# Tuning an antibody against a nucleotidyltransferase domain

Our target was a nucleotidyltransferase domain from Coriobacteriia, possibly one part of a larger protein. The binder was an antibody Fv, the paired heavy and light variable domains.

The target sequence: MNHLRLIDILDSNLELFSQFDHVYLFGSALSASGLSAGSDIDLLLLYSKYSDQLVSGCEQISQKLGNETGRVVDLTVLGIDEERHVGFLDRISPHYRKIK

The starting antibody: VH: DVKLVESGGGLVKPGGSLKLSCAASGFEFALARMSWVRQTPEKRLEWVAIINIVTSNIYYSDSVKGRFTISRDNAKNTLYLQMSSLKSEDTAMYYCTRLLNATRKGVYLDYWGQGTSVTVSS VL: DIQMTQSPASLSASVGETVTITCRASGNIEKSLAWYQQKQGKSPQLLVYNTDKLADGVPSRFSGSGSGTQYSLKINSLQPEDFGSYYCQHSASYKLTFGGGTKLEIK

In silico complex, binder last:
Amino acid sequence: MNHLRLIDILDSNLELFSQFDHVYLFGSALSASGLSAGSDIDLLLLYSKYSDQLVSGCEQISQKLGNETGRVVDLTVLGIDEERHVGFLDRISPHYRKIK
Amino acid sequence: DVKLVESGGGLVKPGGSLKLSCAASGFEFALARMSWVRQTPEKRLEWVAIINIVTSNIYYSDSVKGRFTISRDNAKNTLYLQMSSLKSEDTAMYYCTRLLNATRKGVYLDYWGQGTSVTVSS
Amino acid sequence: DIQMTQSPASLSASVGETVTITCRASGNIEKSLAWYQQKQGKSPQLLVYNTDKLADGVPSRFSGSGSGTQYSLKINSLQPEDFGSYYCQHSASYKLTFGGGTKLEIK
């Protein structure tokens, strides 16, 4: 899949992320060679407060983007404070792109 | 405090079935990725299965694929492992584990339960 | 598939000594490696992830290093509570591979 096409799909589906405060694309989708066949789409989703709607939001994101891309969507979900503690973005820097 | 408590192990004959449970507390279970890992009598560690937040994202080791089913019940904060067509080589201590969310390339297991023992023997 | 070869299989050392345990991968694992400690009669516990990051609560006398195919866990100034078994683990694409383990005995 073309890197630019993936970004277009994500930007066209921003409503899917309404339950989350921040969304980041990372992993092989951002490699110099782009997405290879069979590669997953890796998303980091940050939230401020837990709710059951986060889980249903994850199911909707996975289903919709999976259908549009033909790929497995691998979701990592962290609370904002949890992400600061573990330093996820620092470890993958600069190889991520903020979608939301 | 994170707690993972496995149960349901026991003695079973080859070809039999057994369902393991793992009660979780101290974290938002529904947003955690979870795994089963087993330790053989020879003390080797072997990965069994991973379940992601979305229940369609499930991964199995080749040694158990088609025989074992990992599942979760978020309302009960419980992880399951349904084992079928059991073989003597499935004899092990089975650990419930939580995936650390701190990685772009690797899966690391930051909390482990105390384990439940499964013995497959005639 | 990547195979992990861990050495030595067993090791004896005195309290206060420094020891190093090694793990070799059959191919480049790009620092995707963890170390676990298993004390006798207990479950494994995460010590180090991503080659050199200490898990929460792990004493600074533990350190990990390595790149490519060769990785090490170093334990400075051994304490009595450090004896037990140590395992390296690699993962890629949700497949996990453990090393065979190193049994550390305190003299």

The site included a strand running from target Val73 to Leu78, with the acidic Asp74 along it. Nearby lay a helix bearing Leu54, Val55, Cys58, Glu59 and Ser62, and the aromatic residues Phe26, Tyr47, Tyr50 and Phe88.

Every structure and binding verdict here came from prediction, and nothing was measured. Each trial changed the current lead, initially the starting antibody, and was judged against it. Numbering runs sequentially along each chain, not by an antibody scheme.

## Trial 1: heavy Asn101Ile and Thr103Met

We began in CDR-H3, where heavy Asn101 rested against target Leu78 and heavy Thr103 grazed target Phe88. They became isoleucine and methionine.

Predicted affinity stayed about level, and the starting antibody remained the current lead. Both replacements kept the same partners, so the added hydrophobic bulk apparently found little to fill. Elsewhere, heavy Arg33 gained a salt bridge to target Asp74, with no net benefit.

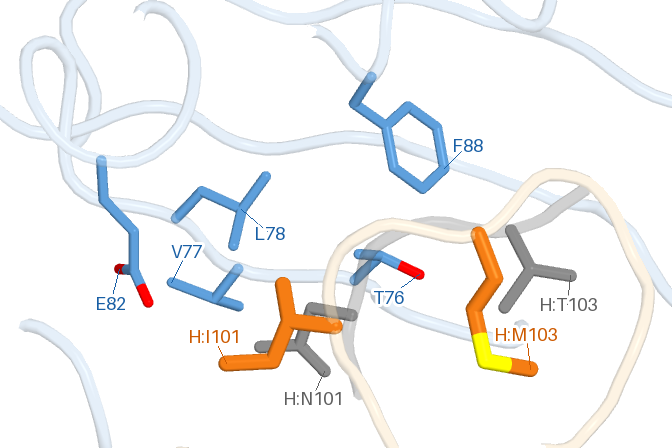
Heavy Asn101Ile and Thr103Met near target Leu78 and Phe88, with old side chains gray, new ones orange and target residues blue. Each close-up shows one of several predicted models, with close polar atoms joined by dashes; the text goes by what most predictions agree on, which may be fewer bonds.

## Trial 2: heavy Arg104Gln

In the same loop, heavy Arg104 lay against target Phe26 and Ile92. It became glutamine, shorter and uncharged.

The calculation was essentially indifferent, and the change was not kept. Glutamine held on to Ile92 but let go of Phe26, suggesting that neither that contact nor the charge mattered much here.

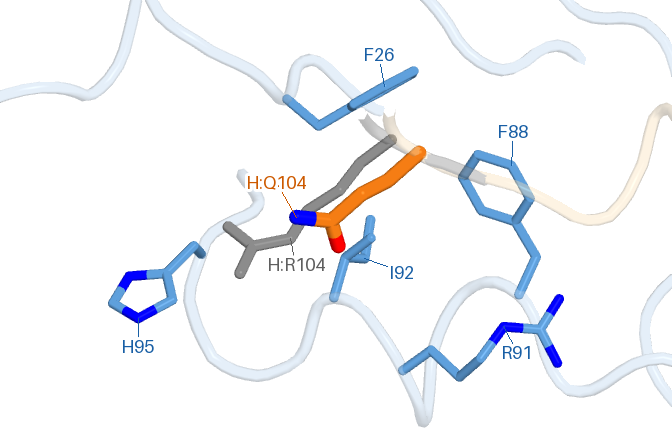
Heavy Arg104Gln with target Phe26, Phe88 and Ile92.

## Trial 3: heavy Arg33Lys

Over in CDR-H1, heavy Arg33 only brushed target Asp74 and Thr76. Lysine took its place, preserving the charge.

This was predicted to boost binding greatly, and the variant became the current lead. Lysine made a salt bridge with Asp74 and hydrogen bonds to Thr76 and the backbone of target Leu75, although heavy Arg104 slipped off target Phe26. Probably its compact ammonium group fitted against the strand where arginine's broad guanidinium could not.

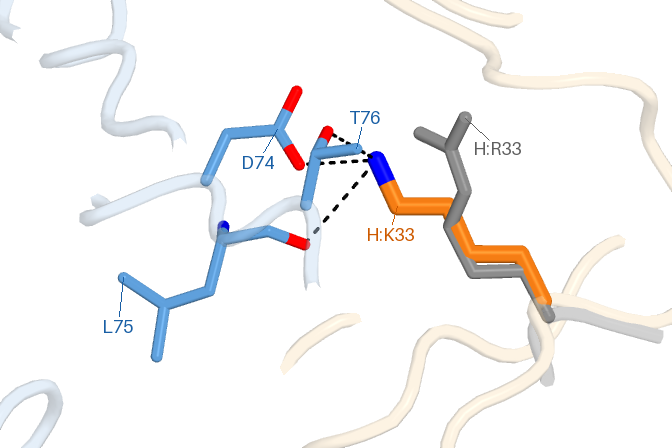
Heavy Arg33Lys beside target Asp74, Leu75 and Thr76.

## Trial 4: heavy Leu31Asp, Asn57Leu and Tyr59Thr

Heavy Leu31, in CDR-H1, nestled among target Tyr47, Tyr50, Leu54 and Val77. In CDR-H2, heavy Asn57 skimmed target Val72 through Asp74, and heavy Tyr59 hydrogen-bonded to target Asp40. They became aspartate, leucine and threonine, respectively.

The calculation strongly disfavored the combination, and it was dropped. The antibody could not be placed reliably, so its new contacts were unknown. Putting a carboxylate in a hydrophobic patch was a plausible cause, but the other changes may have contributed.

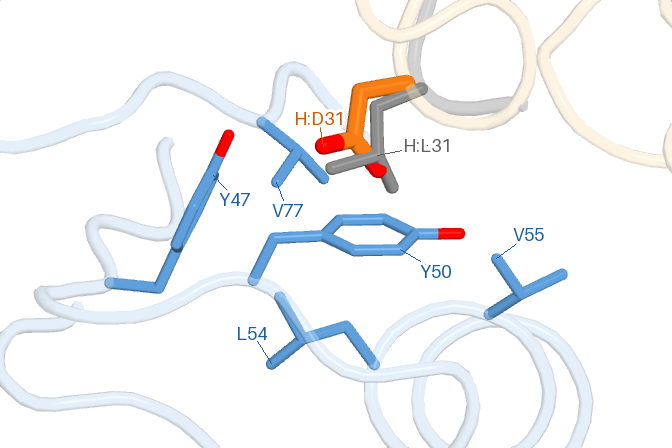
Heavy Leu31Asp, laid onto the earlier design's pose, among target Tyr47, Tyr50, Leu54 and Val77.

## Trial 5: heavy Asn101Pro and Arg104Pro, light Tyr94Leu

Heavy Asn101 now touched target Leu78 and Phe88 and made a backbone hydrogen bond to target Arg91, while heavy Arg104 paired with target Asp40. Both became proline. Light Tyr94, in CDR-L3, leaned on and hydrogen-bonded to target Asp74; it became leucine.

The result was a poorer predicted binder, and the current lead stood. Heavy Pro101 kept only Leu78, heavy Pro104 moved against target Phe88 and Ile92, and light Leu94 found no stable partner. Losing the polar links, including the tyrosine hydroxyl, may have outweighed the new packing.

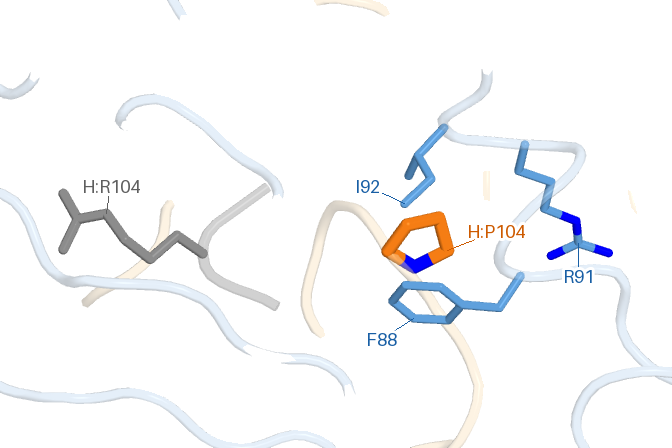
Heavy Arg104Pro near target Phe88, Arg91 and Ile92, with the old binder laid onto the new pose.

## Trial 6: heavy Asn52Lys

Heavy Asn52, in CDR-H2, donated a hydrogen bond to target Asp74. It became lysine.

Predicted affinity fell, and asparagine stayed. The lysine did form a salt bridge with Asp74, while light Asp56 lost its hydrogen bond to target His85. With heavy Lys33 already serving that carboxylate, another positive charge may have cost more in repulsion and lost hydration than it returned.

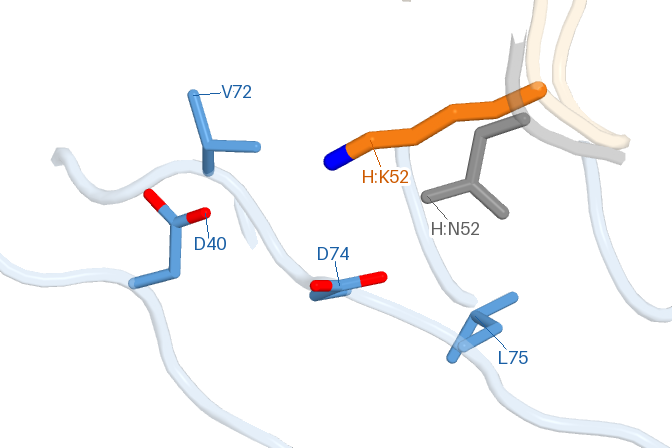
Heavy Asn52Lys with target Asp40, Val72 and Asp74.

## Trial 7: heavy Glu28Arg and Asn57Gln

Heavy Glu28, in CDR-H1, lay against target Tyr50, and heavy Asn57 still made only glancing contact with target Val72 through Asp74. They became arginine and glutamine.

This pair was predicted to bind more tightly and became the current lead. Heavy Arg28 stayed on Tyr50. Heavy Gln57 packed against Val72 and hydrogen-bonded to target Ser62 and the Val73 backbone, though heavy Lys33 lost its bond to target Thr76. Glutamine's extra methylene plausibly let it span helix and strand, but the charge reversal could also have helped.

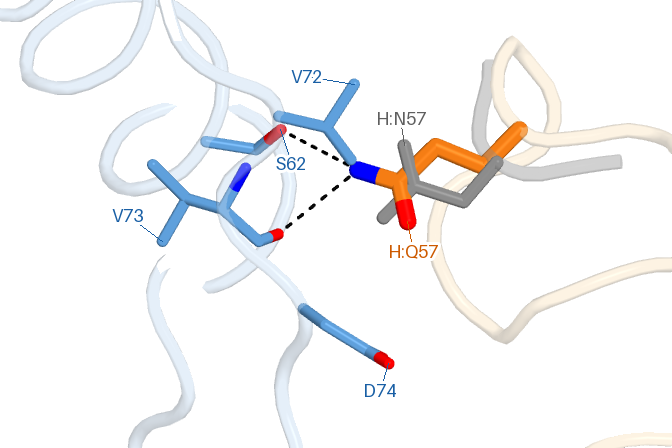
Heavy Asn57Gln with target Ser62, Val72 and Val73.

## Trial 8: heavy Ala30Gly, Asn101Pro and Arg104Gln

Heavy Ala30, in CDR-H1, grazed target Tyr50 and Val55. Heavy Asn101 by now only skirted target Thr76, Leu78, Phe88 and Arg91, and heavy Arg104 had no lasting partner. They became glycine, proline and glutamine.

The calculation favored the trio, and all three were carried forward. Heavy Pro101 settled on Leu78, heavy Gln104 met target Phe26, and heavy Gly30 still brushed Val55, while heavy Val54 left target Cys58. Proline may have steadied CDR-H3. Yet it had also appeared in a disfavored variant, and Gln104 alone had been neutral earlier, so no single change could take the credit.

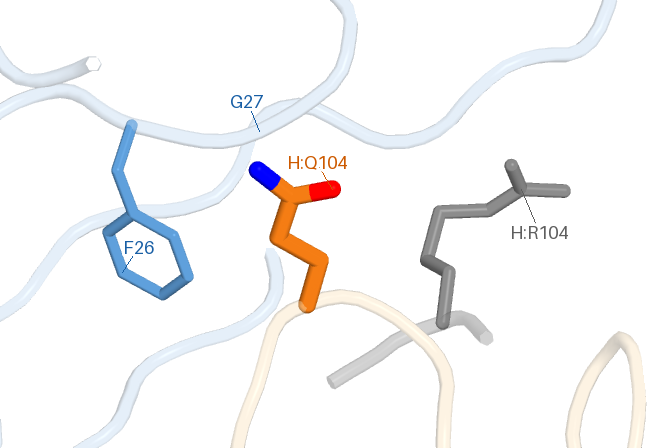
Heavy Arg104Gln near target Phe26 and Gly27, with the old binder laid onto the new pose.

## Trial 9: heavy Leu31His and Ile53Val, light Tyr94His

Heavy Leu31 occupied its hydrophobic patch, now including target Val55, and light Tyr94 held target Asp74. Both became histidine. Heavy Ile53, in CDR-H2 against target Cys58 and Leu75, became valine.

Predicted affinity fell steeply, so none was kept. Heavy His31 hydrogen-bonded to target Tyr47, Glu82 and the Val77 backbone but lost target Leu54 and Val55. Heavy Val53 lost Leu75, light His94 switched to target Asp40, and heavy Asn52 released Asp74. Heavy Arg28 traded target Tyr50 for salt bridges to Asp81 and Glu82. These new polar contacts apparently could not replace the original packing and the hold on Asp74.

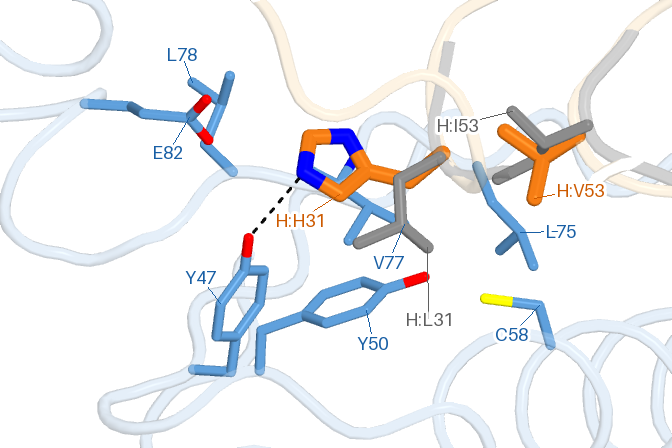
Heavy Leu31His and Ile53Val with target Tyr47, Tyr50, Cys58, Leu75 and Glu82.

## Trial 10: heavy Ala102Arg and Gln104Arg

Back in CDR-H3, heavy Ala102 lightly touched target Phe88 and Arg91, and heavy Gln104 rested on target Phe26. Both became arginine.

The variant was neither a better nor a poorer predicted binder, and the current lead remained. Heavy Arg102 formed salt bridges with target Asp42 and Asp74, heavy Arg104 had no steady contact, and neighboring loop residues picked up target Phe88 and Ile92. The cost of stripping water from the charges perhaps cancelled those gains.

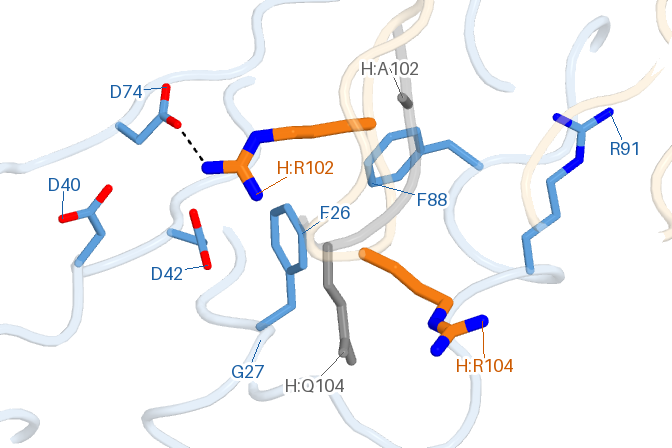
Heavy Ala102Arg and Gln104Arg near target Phe26, Asp42, Asp74 and Phe88.

## Trial 11: heavy Gly30Ile

Heavy Gly30 made only fleeting contact with target Val55. It became the bulky, branched isoleucine.

This was predicted to diminish binding, and glycine stayed. Isoleucine packed against target Tyr50 and Val55, and heavy Val54 regained target Cys58. However, heavy Leu31 lost Val55, and heavy Thr55 lost its backbone hydrogen bond to target Glu59. The larger side chain seemed to displace its neighbors from the helix.

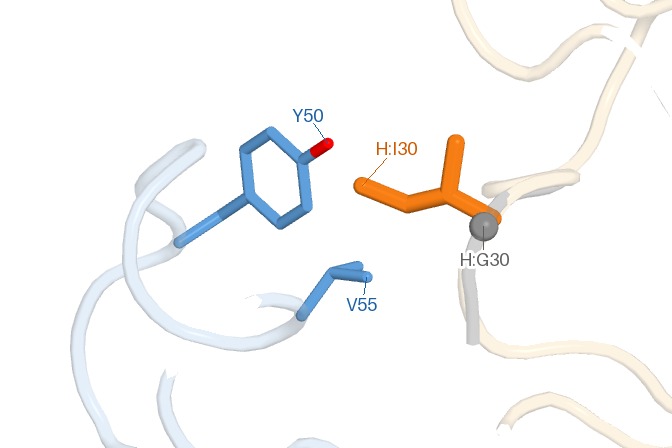
Heavy Gly30Ile beside target Tyr50 and Val55.

## Trial 12: heavy Leu31Asn and Val54Ile

Heavy Leu31 sat among target Tyr47, Tyr50, Leu54, Val55 and Val77, while heavy Val54, in CDR-H2, touched target Ser62. They became asparagine and isoleucine.

The pair was predicted to bind far more weakly and was discarded. Heavy Asn31 hydrogen-bonded to Tyr47 but packed only against Tyr47 and Val77. Heavy Ile54 shifted to target Cys58 and Glu59, and its loop neighbors lost links to target Glu59, Val72 and Leu75. Every polar replacement of Leu31 had accompanied a large decline, suggesting a need for hydrophobic packing, though none was tested alone.

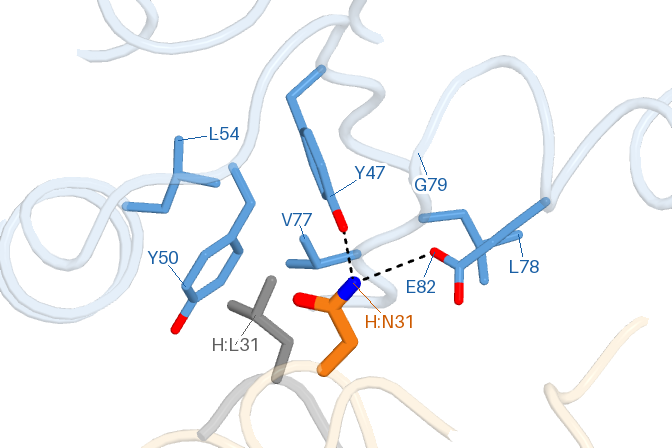
Heavy Leu31Asn with target Tyr47, Tyr50, Leu54 and Val77.

## Trial 13: heavy Arg28Ile, Thr55Ser and Gln104Gly

Heavy Arg28 lay on target Tyr50, heavy Thr55 in CDR-H2 hydrogen-bonded to target Glu59 through backbone and side chain, and heavy Gln104 touched target Phe26. They became isoleucine, serine and glycine.

This was a much poorer predicted binder and was set aside. Heavy Ile28 kept Tyr50, but heavy Ser55 and Gly104 lacked stable partners, and heavy Asn52 lost target Asp74. Serine retained a hydroxyl, so threonine's methyl may have helped orient it. Glycine might also have loosened CDR-H3.

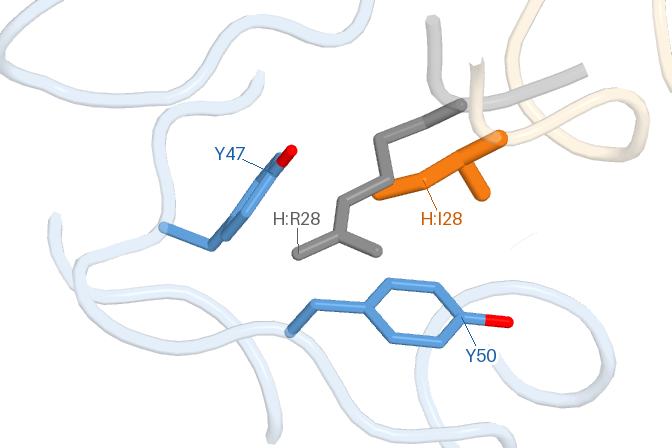
Heavy Arg28Ile near target Tyr47 and Tyr50.

## Trial 14: heavy Lys33Phe

Heavy Lys33 held its salt bridge to target Asp74 and its hydrogen bond to the target Leu75 backbone. It became phenylalanine.

The calculation heavily disfavored this, and lysine remained. The ring merely grazed Leu75. Having neither charge nor a hydrogen-bond donor, it presumably could not satisfy the strand's oxygens.

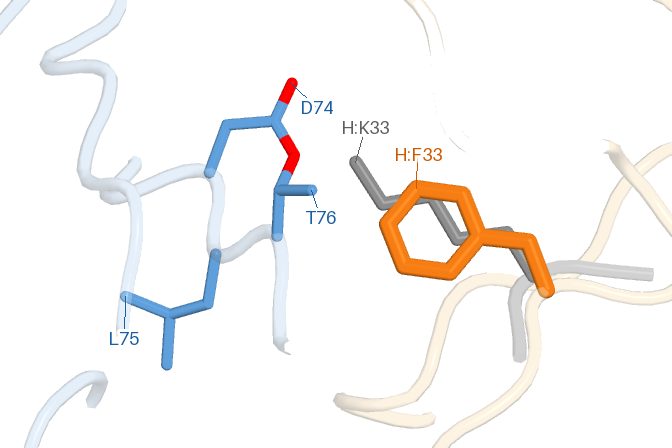
Heavy Lys33Phe beside target Asp74, Leu75 and Thr76.

## Trial 15: heavy Lys105Asn

Heavy Lys105, in CDR-H3, had no consistent contact with the target. It became asparagine.

Predicted affinity hardly moved, and the current lead stood. Asparagine found no partner either, as would suit a position facing solvent.

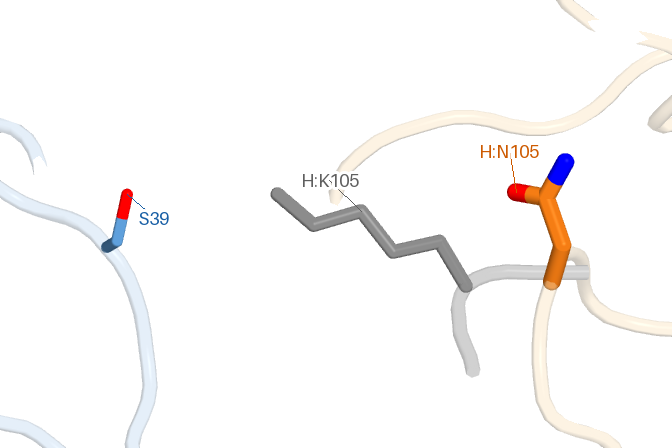
Heavy Lys105Asn with target Ser39.

## Trial 16: heavy Asn52Met, Ile53Pro and Lys105Glu

Heavy Asn52 hydrogen-bonded to target Asp74, heavy Ile53 packed against target Cys58 and Leu75, and heavy Lys105 remained unengaged. They became methionine, proline and glutamate.

Together they were predicted to diminish binding sharply and were not kept. Heavy Met52 only brushed Asp74, heavy Pro53 lost its packing, and heavy Glu105 grazed target Arg91. Heavy Lys33 and Thr55 also lost hydrogen bonds to target Leu75 and Glu59. Removing a donor while constraining the backbone probably unsettled CDR-H2.

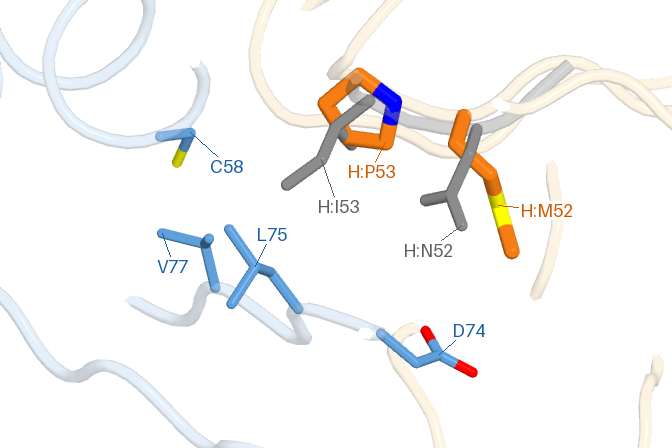
Heavy Ile53Pro and Asn52Met with target Cys58, Asp74 and Leu75.

## What this target wants from a binder

The best design overall came from trial 8, carrying heavy Glu28Arg, Ala30Gly, Arg33Lys, Asn57Gln, Asn101Pro and Arg104Gln. It had a confidently modelled interface and was predicted to bind far more tightly than the starting antibody.

Its sequence: VH: DVKLVESGGGLVKPGGSLKLSCAASGFRFGLAKMSWVRQTPEKRLEWVAIINIVTSQIYYSDSVKGRFTISRDNAKNTLYLQMSSLKSEDTAMYYCTRLLPATQKGVYLDYWGQGTSVTVSS VL: DIQMTQSPASLSASVGETVTITCRASGNIEKSLAWYQQKQGKSPQLLVYNTDKLADGVPSRFSGSGSGTQYSLKINSLQPEDFGSYYCQHSASYKLTFGGGTKLEIK

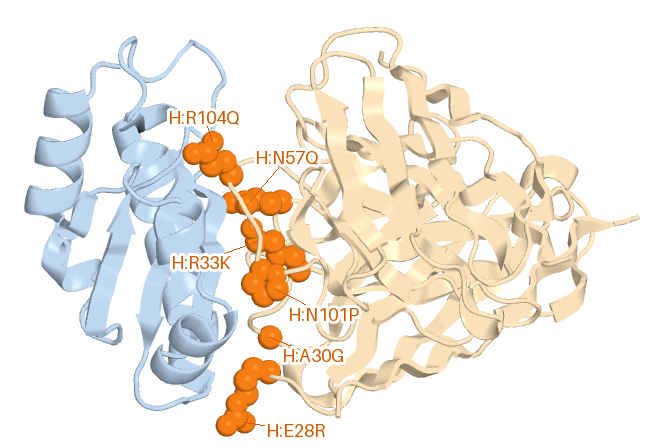
The final complex, target pale blue and binder pale orange, with side chains that differ from the start as orange spheres.

Above all, the predictions favored lysine at heavy 33, reaching target Asp74 and the Leu75 backbone, with heavy Asn52 and light Tyr94 as neutral hydrogen-bonding partners for the same aspartate. Further positive charge there brought no predicted gain.

Mostly on the evidence of combined changes, they also favored hydrophobic side chains at heavy 31, against target Tyr47, Tyr50, Leu54, Val55 and Val77, and at heavy 53, against target Cys58 and Leu75. Heavy Thr55 and Gln57 supplied polar links to target Glu59, Ser62 and the Val73 backbone. CDR-H3 looked more forgiving, with heavy Pro101 on target Leu78 and Gln104 on Phe26.

The predictions argued against bulk at heavy 30, an aromatic ring at heavy 33, lysine at heavy 52 and, less directly, polar residues at heavy 31. Above any tally of new contacts, they favored those that left the neighboring ones intact.